# Mutating an antibody Fv against a hydrogenase maturation factor

The target is a Ni,Fe-hydrogenase maturation factor from Hahella, or possibly one domain of it: MMTKDINLSTLVIGYGNPGRQDDGLGPACADRIAELNLSGVTVETNYQLTVEDALELSRYQQVVFIDASLRGGKPFFLQQIEADDERQMGSHVLSPQAVVTLSRTLFDANTQAFLMGIRGYAFDRFEEALSPEAQLNLNQAFDYLASWLQSREKYRDHA

The starting binder is an antibody Fv: VH: EVQLVQSGAEVKKPGASVKVSCKASGYTFTDHWMHWVRQAPGQGLEWIGYINPRYGQTTYRRKFQGRVTMTADTSTSTVYMELSSLRSEDTAVYYCARGLELPTGPFSLEYWGQGTLVTVSS VL: DVQVTQSPSSLSASVGDRVTITCRSSQSVDPKIVGNSLSWYLHKPGKAPQLLIYEISNRASGVPDRFSGSGSGTDFTLTISSLQPEDFATYYCQQSDPVSVTFGQGTKVEIK

The predicted pose of the binder on its target:
């Protein structure tokens, strides 16, 4: 039982490189969520996930990772993360699944984890601009996530 | 108790617009998305789109993009759907519908309005 | 666009019969994806549709035990274990994802 979680219910982590076109979708969505100032929601943005995120998320009841997606559902998807589903992909970058697995094994966390993938299209240029299609997807993803977060806070507060 | 009460039947000529209202009660209006579904005579159910009344964000089925506009008035707990450039094929009963509570199913439409008949004829 | 096809388009049955309606979606339904689901509705002329089954197999509030849903992937079934007089109606399956909703074409269940 962690006594230091009293006022924190949800962590939102948007990650990716805003300087590489649609790779900025994660941070962009997270920034829009932060502007709402939702009670019990803490927002962070990063270029990539780190081992320190495994400790941080253990302080929360739930976490939502937001990233750009090349192959997920269009315009976006929101998926619950399974701890033991991680497979090595030859990448040296931590996945949301790996961070959750680390958090559970190292810090005995019970945090519910979700991944939002927002469909992106353009990644090759150093440019702080989303493609037109990615901007539309961002708008829909933001609307869905904001509504979803508010509904989950309502349930927690009254359950 | 959740209730969705729609405006009355409308008769329109081709090329006109129609605006149907849906007044919600019995729940927190801004916590739930509102959908619109129609049924033309002898046809099945056809989804039109939804609005999130808290933020005013909308998603429309592609075939209606450019002809449909949904809005919400939080002060009256009312959603509006306006369909422009009407054609005879738009003759249908139009329903507003609200999904189940999150997180399980905003798209499983548990509460429905009584329906509004829109007739498009010359 | 997602295609949702019901089978049969219509059927005739007697009170007490077991009725099975199938639904096939061109897009797989993954329960782990939030907002991705399959639901069943009953619709009678002059009335609003009534939700029967949500998230593949859960009965909506007030729906009798004779209604059940099952399936996975792209193939789903609504079963009425013992048809009652009030069950003569048109039934719709509905596939959804976070930004779209698609209804099947409907299955009319008529008295034999």

The site centres on a helical stretch of the target from Asn139 to Tyr155, mixing polar residues (Asp143, Ser147, Gln150) with aromatic ones (Phe142, Tyr144, Trp148). Beside it runs a strand carrying Phe76, Leu78 and Gln80. The heavy chain mostly faces the helix, and the light chain the strand.

Binder residues are labelled heavy-chain or light-chain, unlabelled residues are the target's, and numbering is sequential along each chain. Every structure and binding change here is a computational prediction rather than an observation.

Step 1. With heavy-chain Glu101Asp and Leu102Phe, predicted binding improves greatly. The shorter acid keeps its hydrogen bond to Tyr155, while the phenyl ring adds Tyr144 and Ser147 to leucine's contacts with Trp148 and Ser151. Broader packing may help, but the two mutations' effects cannot be separated. Both carry forward into the working design.

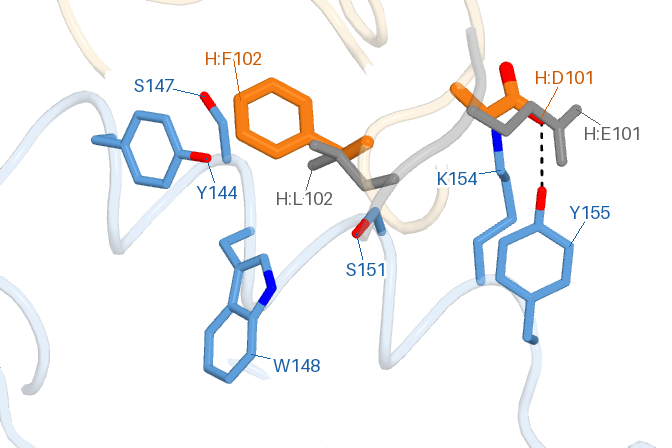
Heavy-chain Leu102Phe and Glu101Asp, with old side chains gray, new ones orange, and target residues including Tyr144, Trp148 and Tyr155 blue. In every panel, a dashed line is a polar contact in that particular model; a bond that most other predictions lack is treated as absent in the text.

Step 2. The variant with heavy-chain Asn52Ile and light-chain Ile33Val is predicted to bind far less tightly than the working design. The asparagine hydrogen-bonds to Asp143 and Ser147, which an isoleucine side chain cannot do, whereas light-chain Ile33 only grazes Leu78 and Gln79. The polar loss is the likelier cause, though the variant has no reliable pose to inspect.

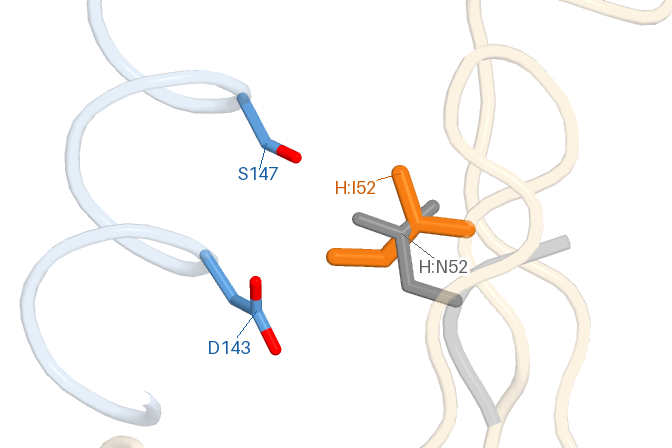
Heavy-chain Asn52Ile beside Asp143 and Ser147.

Step 3. The computed outcome of heavy-chain Arg54His and light-chain Val34Tyr is a large loss. Histidine hardly reaches Gln150, losing arginine's hydrogen bond. Tyrosine keeps valine's contacts with Leu78, Phe114 and Tyr144 and adds Trp148. The missing bond is the visible suspect, although tyrosine's bulk may also cost something.

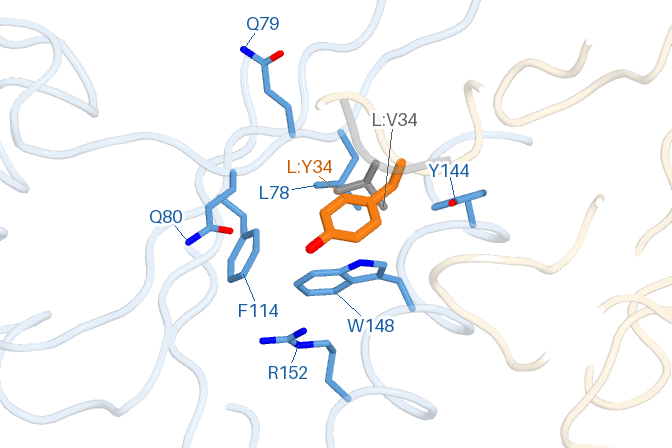
Light-chain Val34Tyr among Leu78, Phe114, Tyr144 and Trp148.

Step 4. With heavy-chain Asn52Tyr and light-chain Gly35Val, the complex is expected to form much less readily. A large ring replaces the amide that bonds to Asp143 and Ser147, and a branched side chain appears where glycine skims Tyr144. Either could crowd the interface, but the variant cannot be placed with confidence.

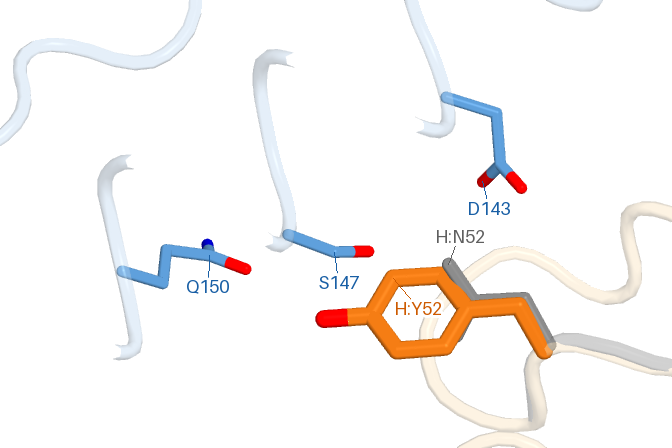
Heavy-chain Asn52Tyr laid onto the working design's pose, near Asp143, Ser147 and Gln150.

Step 5. As for heavy-chain Arg54Lys and light-chain Val34Ile, predicted binding is essentially unaffected. Lysine, also long and positively charged, preserves the hydrogen bond to Gln150. Isoleucine adds Trp148 to valine's contacts, while heavy-chain Tyr55 loses its packing against Leu36. The pair is not carried forward.

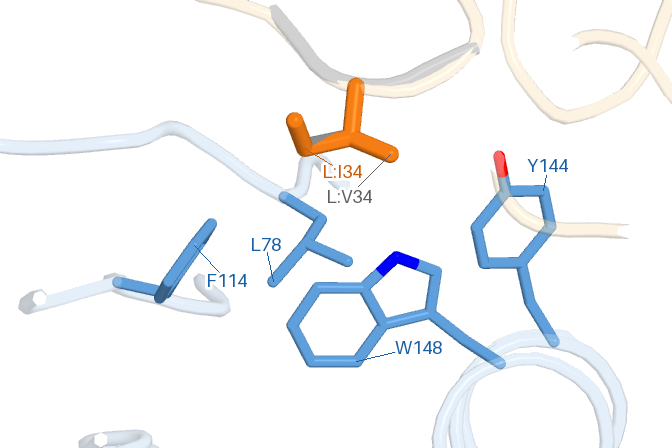
Light-chain Val34Ile with Leu78, Phe114, Tyr144 and Trp148.

Step 6. The heavy-chain Phe102Thr and light-chain Gly35Met variant is modelled as binding far more weakly. Threonine gives up the ring's contacts along the helix, and methionine reaches Phe76 and Tyr144. The pose shifts, breaking the hydrogen bonds from heavy-chain Trp33 to Ser147 and heavy-chain Asn52 to Asp143. A side chain in glycine's place may be pushing the binder out of position.

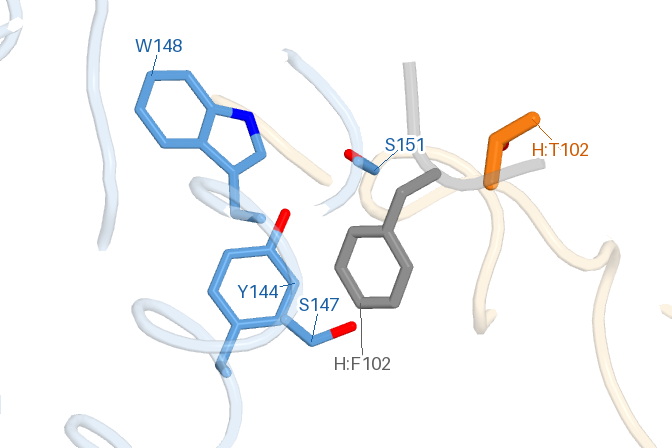
Heavy-chain Phe102Thr with Tyr144, Ser147, Trp148 and Ser151.

Step 7. For heavy-chain Trp33Met and light-chain Gly35Trp, the predicted result is a large loss of binding. Methionine keeps none of the original tryptophan's hold on Asp143, Tyr144 and Ser147. The new tryptophan lies against Phe76 and Tyr144, while light-chain Val99 loses Phe76. Again, filling the glycine position adds local contacts while others disappear.

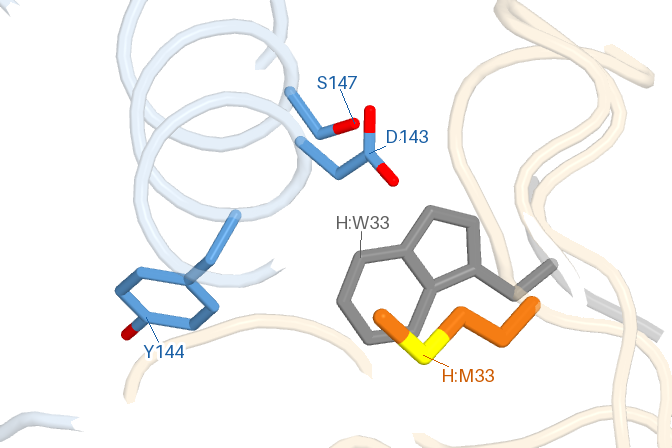
Heavy-chain Trp33Met beside Asp143, Tyr144 and Ser147.

Step 8. After heavy-chain Arg54Asn and Gln57Lys, the complex is predicted to form far less readily. Lysine rests against Asp143 as glutamine does, but asparagine seems too short to bond with Gln150. Heavy-chain Trp33 and Phe102 also lose some packing on the helix. Alongside steps 3 and 5, this suggests that reach matters at heavy-chain position 54.

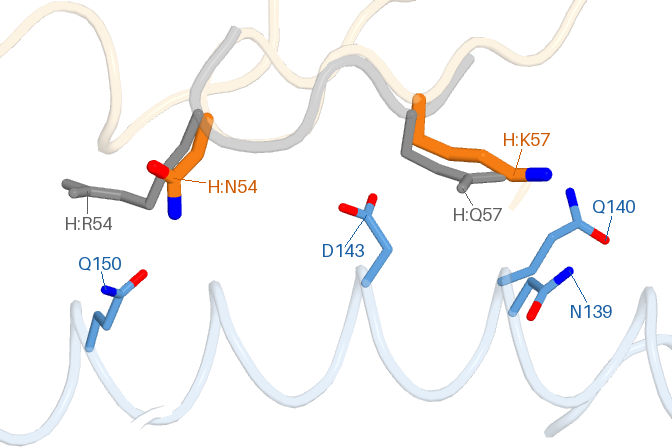
Heavy-chain Arg54Asn and Gln57Lys with Asn139, Gln140, Asp143 and Gln150.

Step 9. With heavy-chain Asn52Lys and Gln57Lys, computed binding suffers badly. Both original amides touch Asp143, so lysines might look like natural partners for that acid. No dependable pose emerges, however. Perhaps two long, charged chains cannot reproduce the close fit of asparagine's hydrogen bonds.

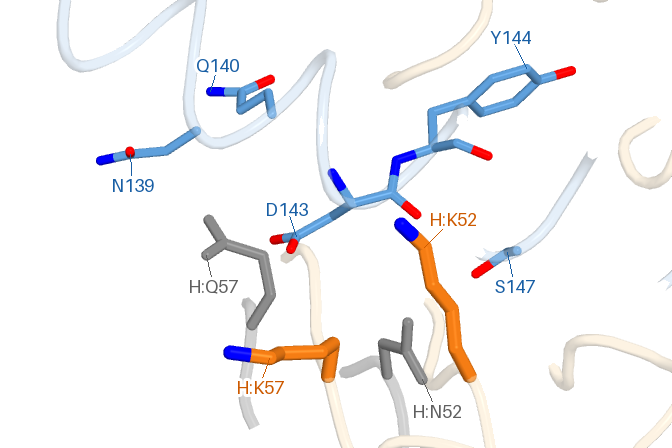
Heavy-chain Asn52Lys and Gln57Lys near Gln140, Asp143 and Ser147.

Step 10. The light-chain Val34Ile and Val99Pro variant is predicted to bind more tightly and becomes the working design. Isoleucine keeps the backbone pairing with Leu78 and exchanges packing on Phe114 and Tyr144 for a backbone hydrogen bond to Tyr144. Proline retains Pro75 and Phe76 but drops Gln140. Elsewhere, heavy-chain Gln57 gains Asn139, heavy-chain Phe107 gains Tyr144, and light-chain Pro98 loses Phe76. Since the isoleucine brings no net gain in step 5, loop stiffening by proline is a plausible, unproven explanation.

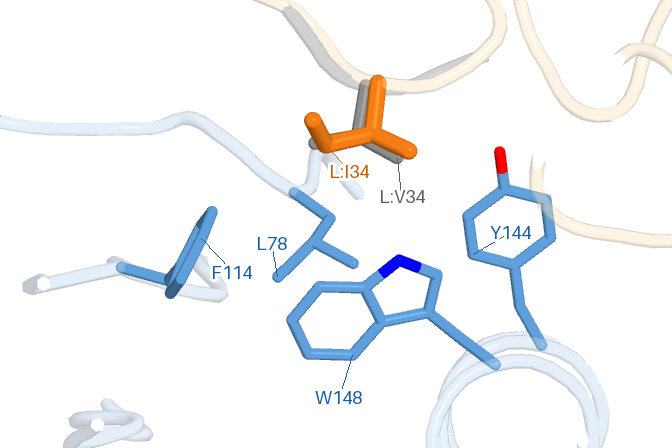
Light-chain Val34Ile among Leu78, Phe114, Tyr144 and Trp148.

Step 11. The modelled outcome of heavy-chain Tyr50Gln and Asn52Gln is no real change, so neither is kept. Replacing the tyrosine removes only a glancing contact with Asp143. Heavy-chain Gln52 still sits against Asp143 but hydrogen-bonds to Ser147 instead, while heavy-chain Trp33 picks up a bond to Asp143. Keeping an amide apparently lets this polar network rearrange.

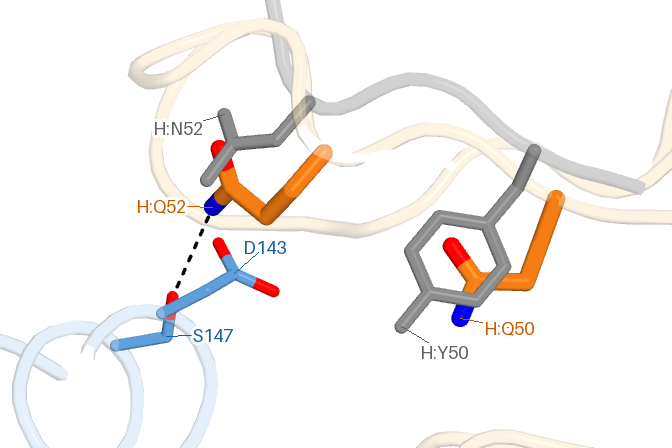
Heavy-chain Tyr50Gln and Asn52Gln beside Asp143 and Ser147.

Step 12. Following heavy-chain Tyr55Phe and Gln57Ile, the complex is expected to form more readily. Phenylalanine gives up the hydrogen bond to Gln150, keeps Leu36 and Ala146, and adds Phe142. Isoleucine trades Gln140 for Phe142 while retaining Asn139 and Asp143, so the pair probably gives that ring better hydrophobic cover. Light-chain Asp97 also gains a salt bridge to Lys74, and heavy-chain Thr59 loses its bond to Gln140. Both mutations join the working design.

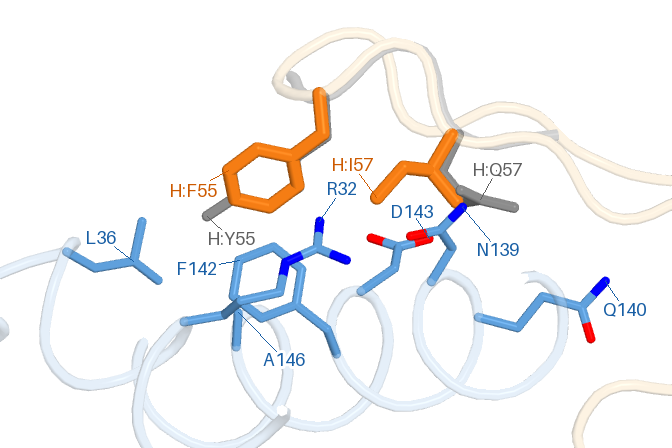
Heavy-chain Tyr55Phe and Gln57Ile around Leu36, Asn139, Phe142, Asp143 and Ala146.

Step 13. With heavy-chain Trp33Arg and Phe55Tyr, predicted binding stays about level, and neither is adopted. Arginine replaces tryptophan's packing against Tyr144 and Ser147 with a salt bridge to Asp143 and hydrogen bonds to that residue's backbone and to Ser147. Tyrosine matches phenylalanine's contacts. The extra polar bonds bring no evident net benefit.

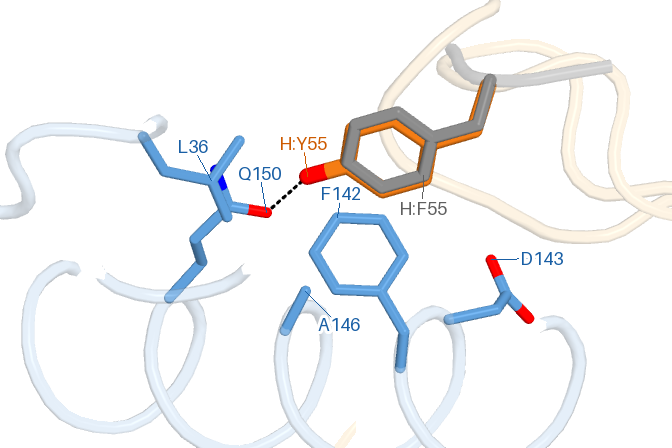
Heavy-chain Phe55Tyr near Leu36, Phe142, Ala146 and Gln150.

Step 14. The heavy-chain Trp33Ala and light-chain Ile34Val variant is computed to bind about as tightly as the working design, which stands. Alanine loses tryptophan's contacts with Tyr144 and Ser147, while valine keeps isoleucine's and adds packing against Tyr144. The tryptophan looks dispensable here, which shifts suspicion in step 7 toward light-chain Gly35Trp.

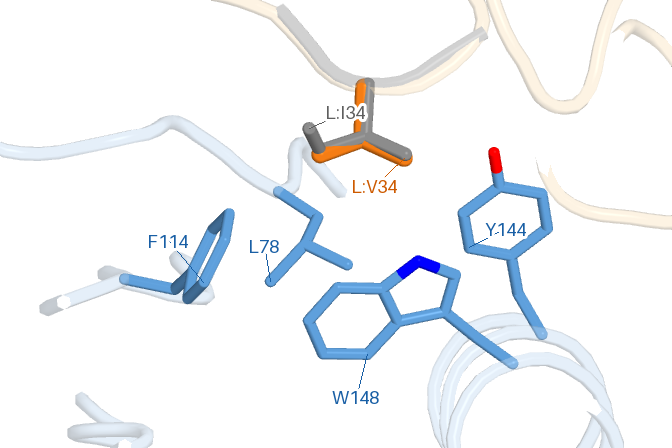
Light-chain Ile34Val with Leu78, Phe114, Tyr144 and Trp148.

Step 15. The predicted outcome of heavy-chain Phe102Leu and light-chain Ile34Val is little change, and both are set aside. Leucine touches Tyr155 rather than Ser147, Trp148 and Ser151, heavy-chain Pro103 takes up Ser151, and valine behaves as in step 14. This cautions against crediting step 1 to the phenylalanine alone.

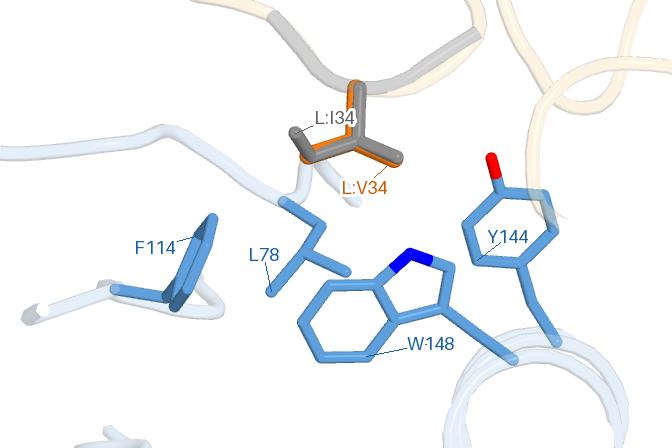
Light-chain Ile34Val beside Leu78, Phe114, Tyr144 and Trp148.

Step 16. After heavy-chain Thr59Ala and Phe102Lys, the modelled complex forms about as readily, leaving the working design unchanged. Alanine loosens the contact with Gln140, and lysine merely brushes Ser151 and Tyr155. The Lys74 salt bridge also goes, as does the contact of heavy-chain Phe107 with Tyr144. Neighbours may compensate: the backbone of heavy-chain Thr58 bonds to Gln140, and heavy-chain Pro103 meets Ser151.

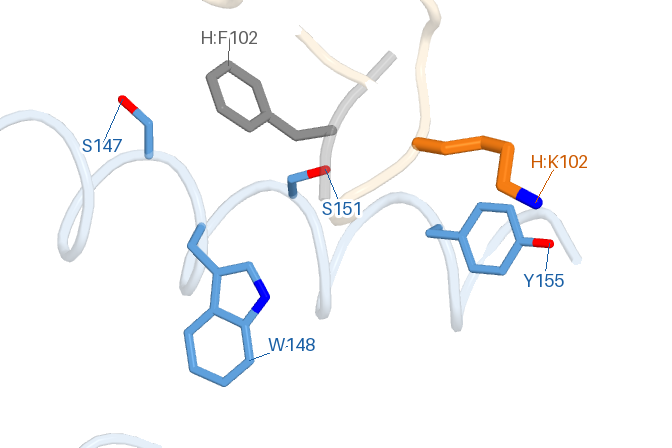
Heavy-chain Phe102Lys with Ser147, Trp148, Ser151 and Tyr155.

Step 17. As for heavy-chain Thr59Val and Phe102Val, predicted binding hardly moves, and neither is kept. The first valine lies against Gln140 as threonine does, while the second retains only a faint touch on Ser151. Heavy-chain Thr58 and Pro103 gain the same contacts as in step 16, possibly offsetting the missing ring.

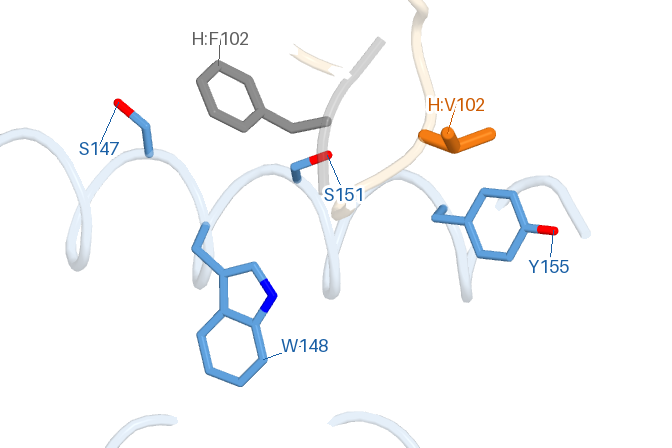
Heavy-chain Phe102Val with Ser147, Trp148, Ser151 and Tyr155.

The best design overall is that of step 12, predicted to bind far better than the start. It carries heavy-chain Tyr55Phe, Gln57Ile, Glu101Asp and Leu102Phe, plus light-chain Val34Ile and Val99Pro.

Its sequence is: VH: EVQLVQSGAEVKKPGASVKVSCKASGYTFTDHWMHWVRQAPGQGLEWIGYINPRFGITTYRRKFQGRVTMTADTSTSTVYMELSSLRSEDTAVYYCARGLDFPTGPFSLEYWGQGTLVTVSS VL: DVQVTQSPSSLSASVGDRVTITCRSSQSVDPKIIGNSLSWYLHKPGKAPQLLIYEISNRASGVPDRFSGSGSGTDFTLTISSLQPEDFATYYCQQSDPPSVTFGQGTKVEIK

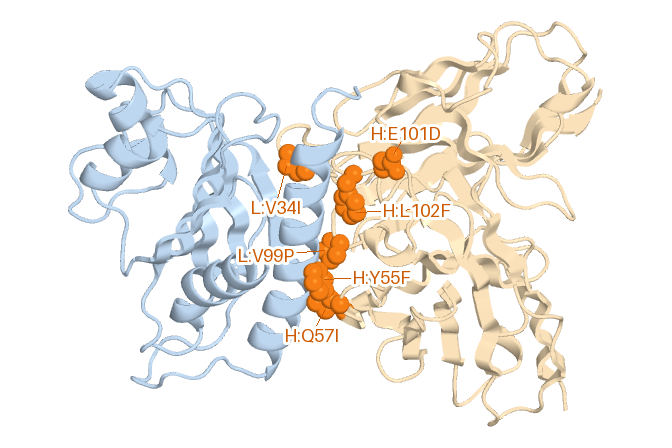
The whole final complex, with the target pale blue, the binder pale orange, and side chains that differ from the start as orange spheres.

## What this target wants from a binder

Because the mutations come in pairs, preferences at single positions are inferences. Along the helix, the predictions favor an amide at heavy-chain position 52 for Asp143 or Ser147, and a long, positive hydrogen-bond donor at heavy-chain 54 for Gln150. They also favor an aromatic ring at heavy-chain 55 with isoleucine at heavy-chain 57, together covering Leu36, Phe142 and Ala146. Heavy-chain Asp101 and Phe102 do well as a pair, although heavy-chain positions 33, 59 and 102 tolerate varied side chains in the final design.

Along the strand, the predictions favor valine or isoleucine at light-chain 34, backbone pairing from light-chain 32 and 34 to Gln80 and Leu78, and proline at light-chain 99 against Pro75 and Phe76. Light-chain 35 appears best left as glycine.

The changes to avoid are those seen only in large predicted losses, chiefly isoleucine, tyrosine or lysine at heavy-chain 52, histidine or asparagine at heavy-chain 54, and bulk at light-chain 35. Lysine at heavy-chain 57 and tyrosine at light-chain 34 also deserve caution, though their partner mutations may explain those losses.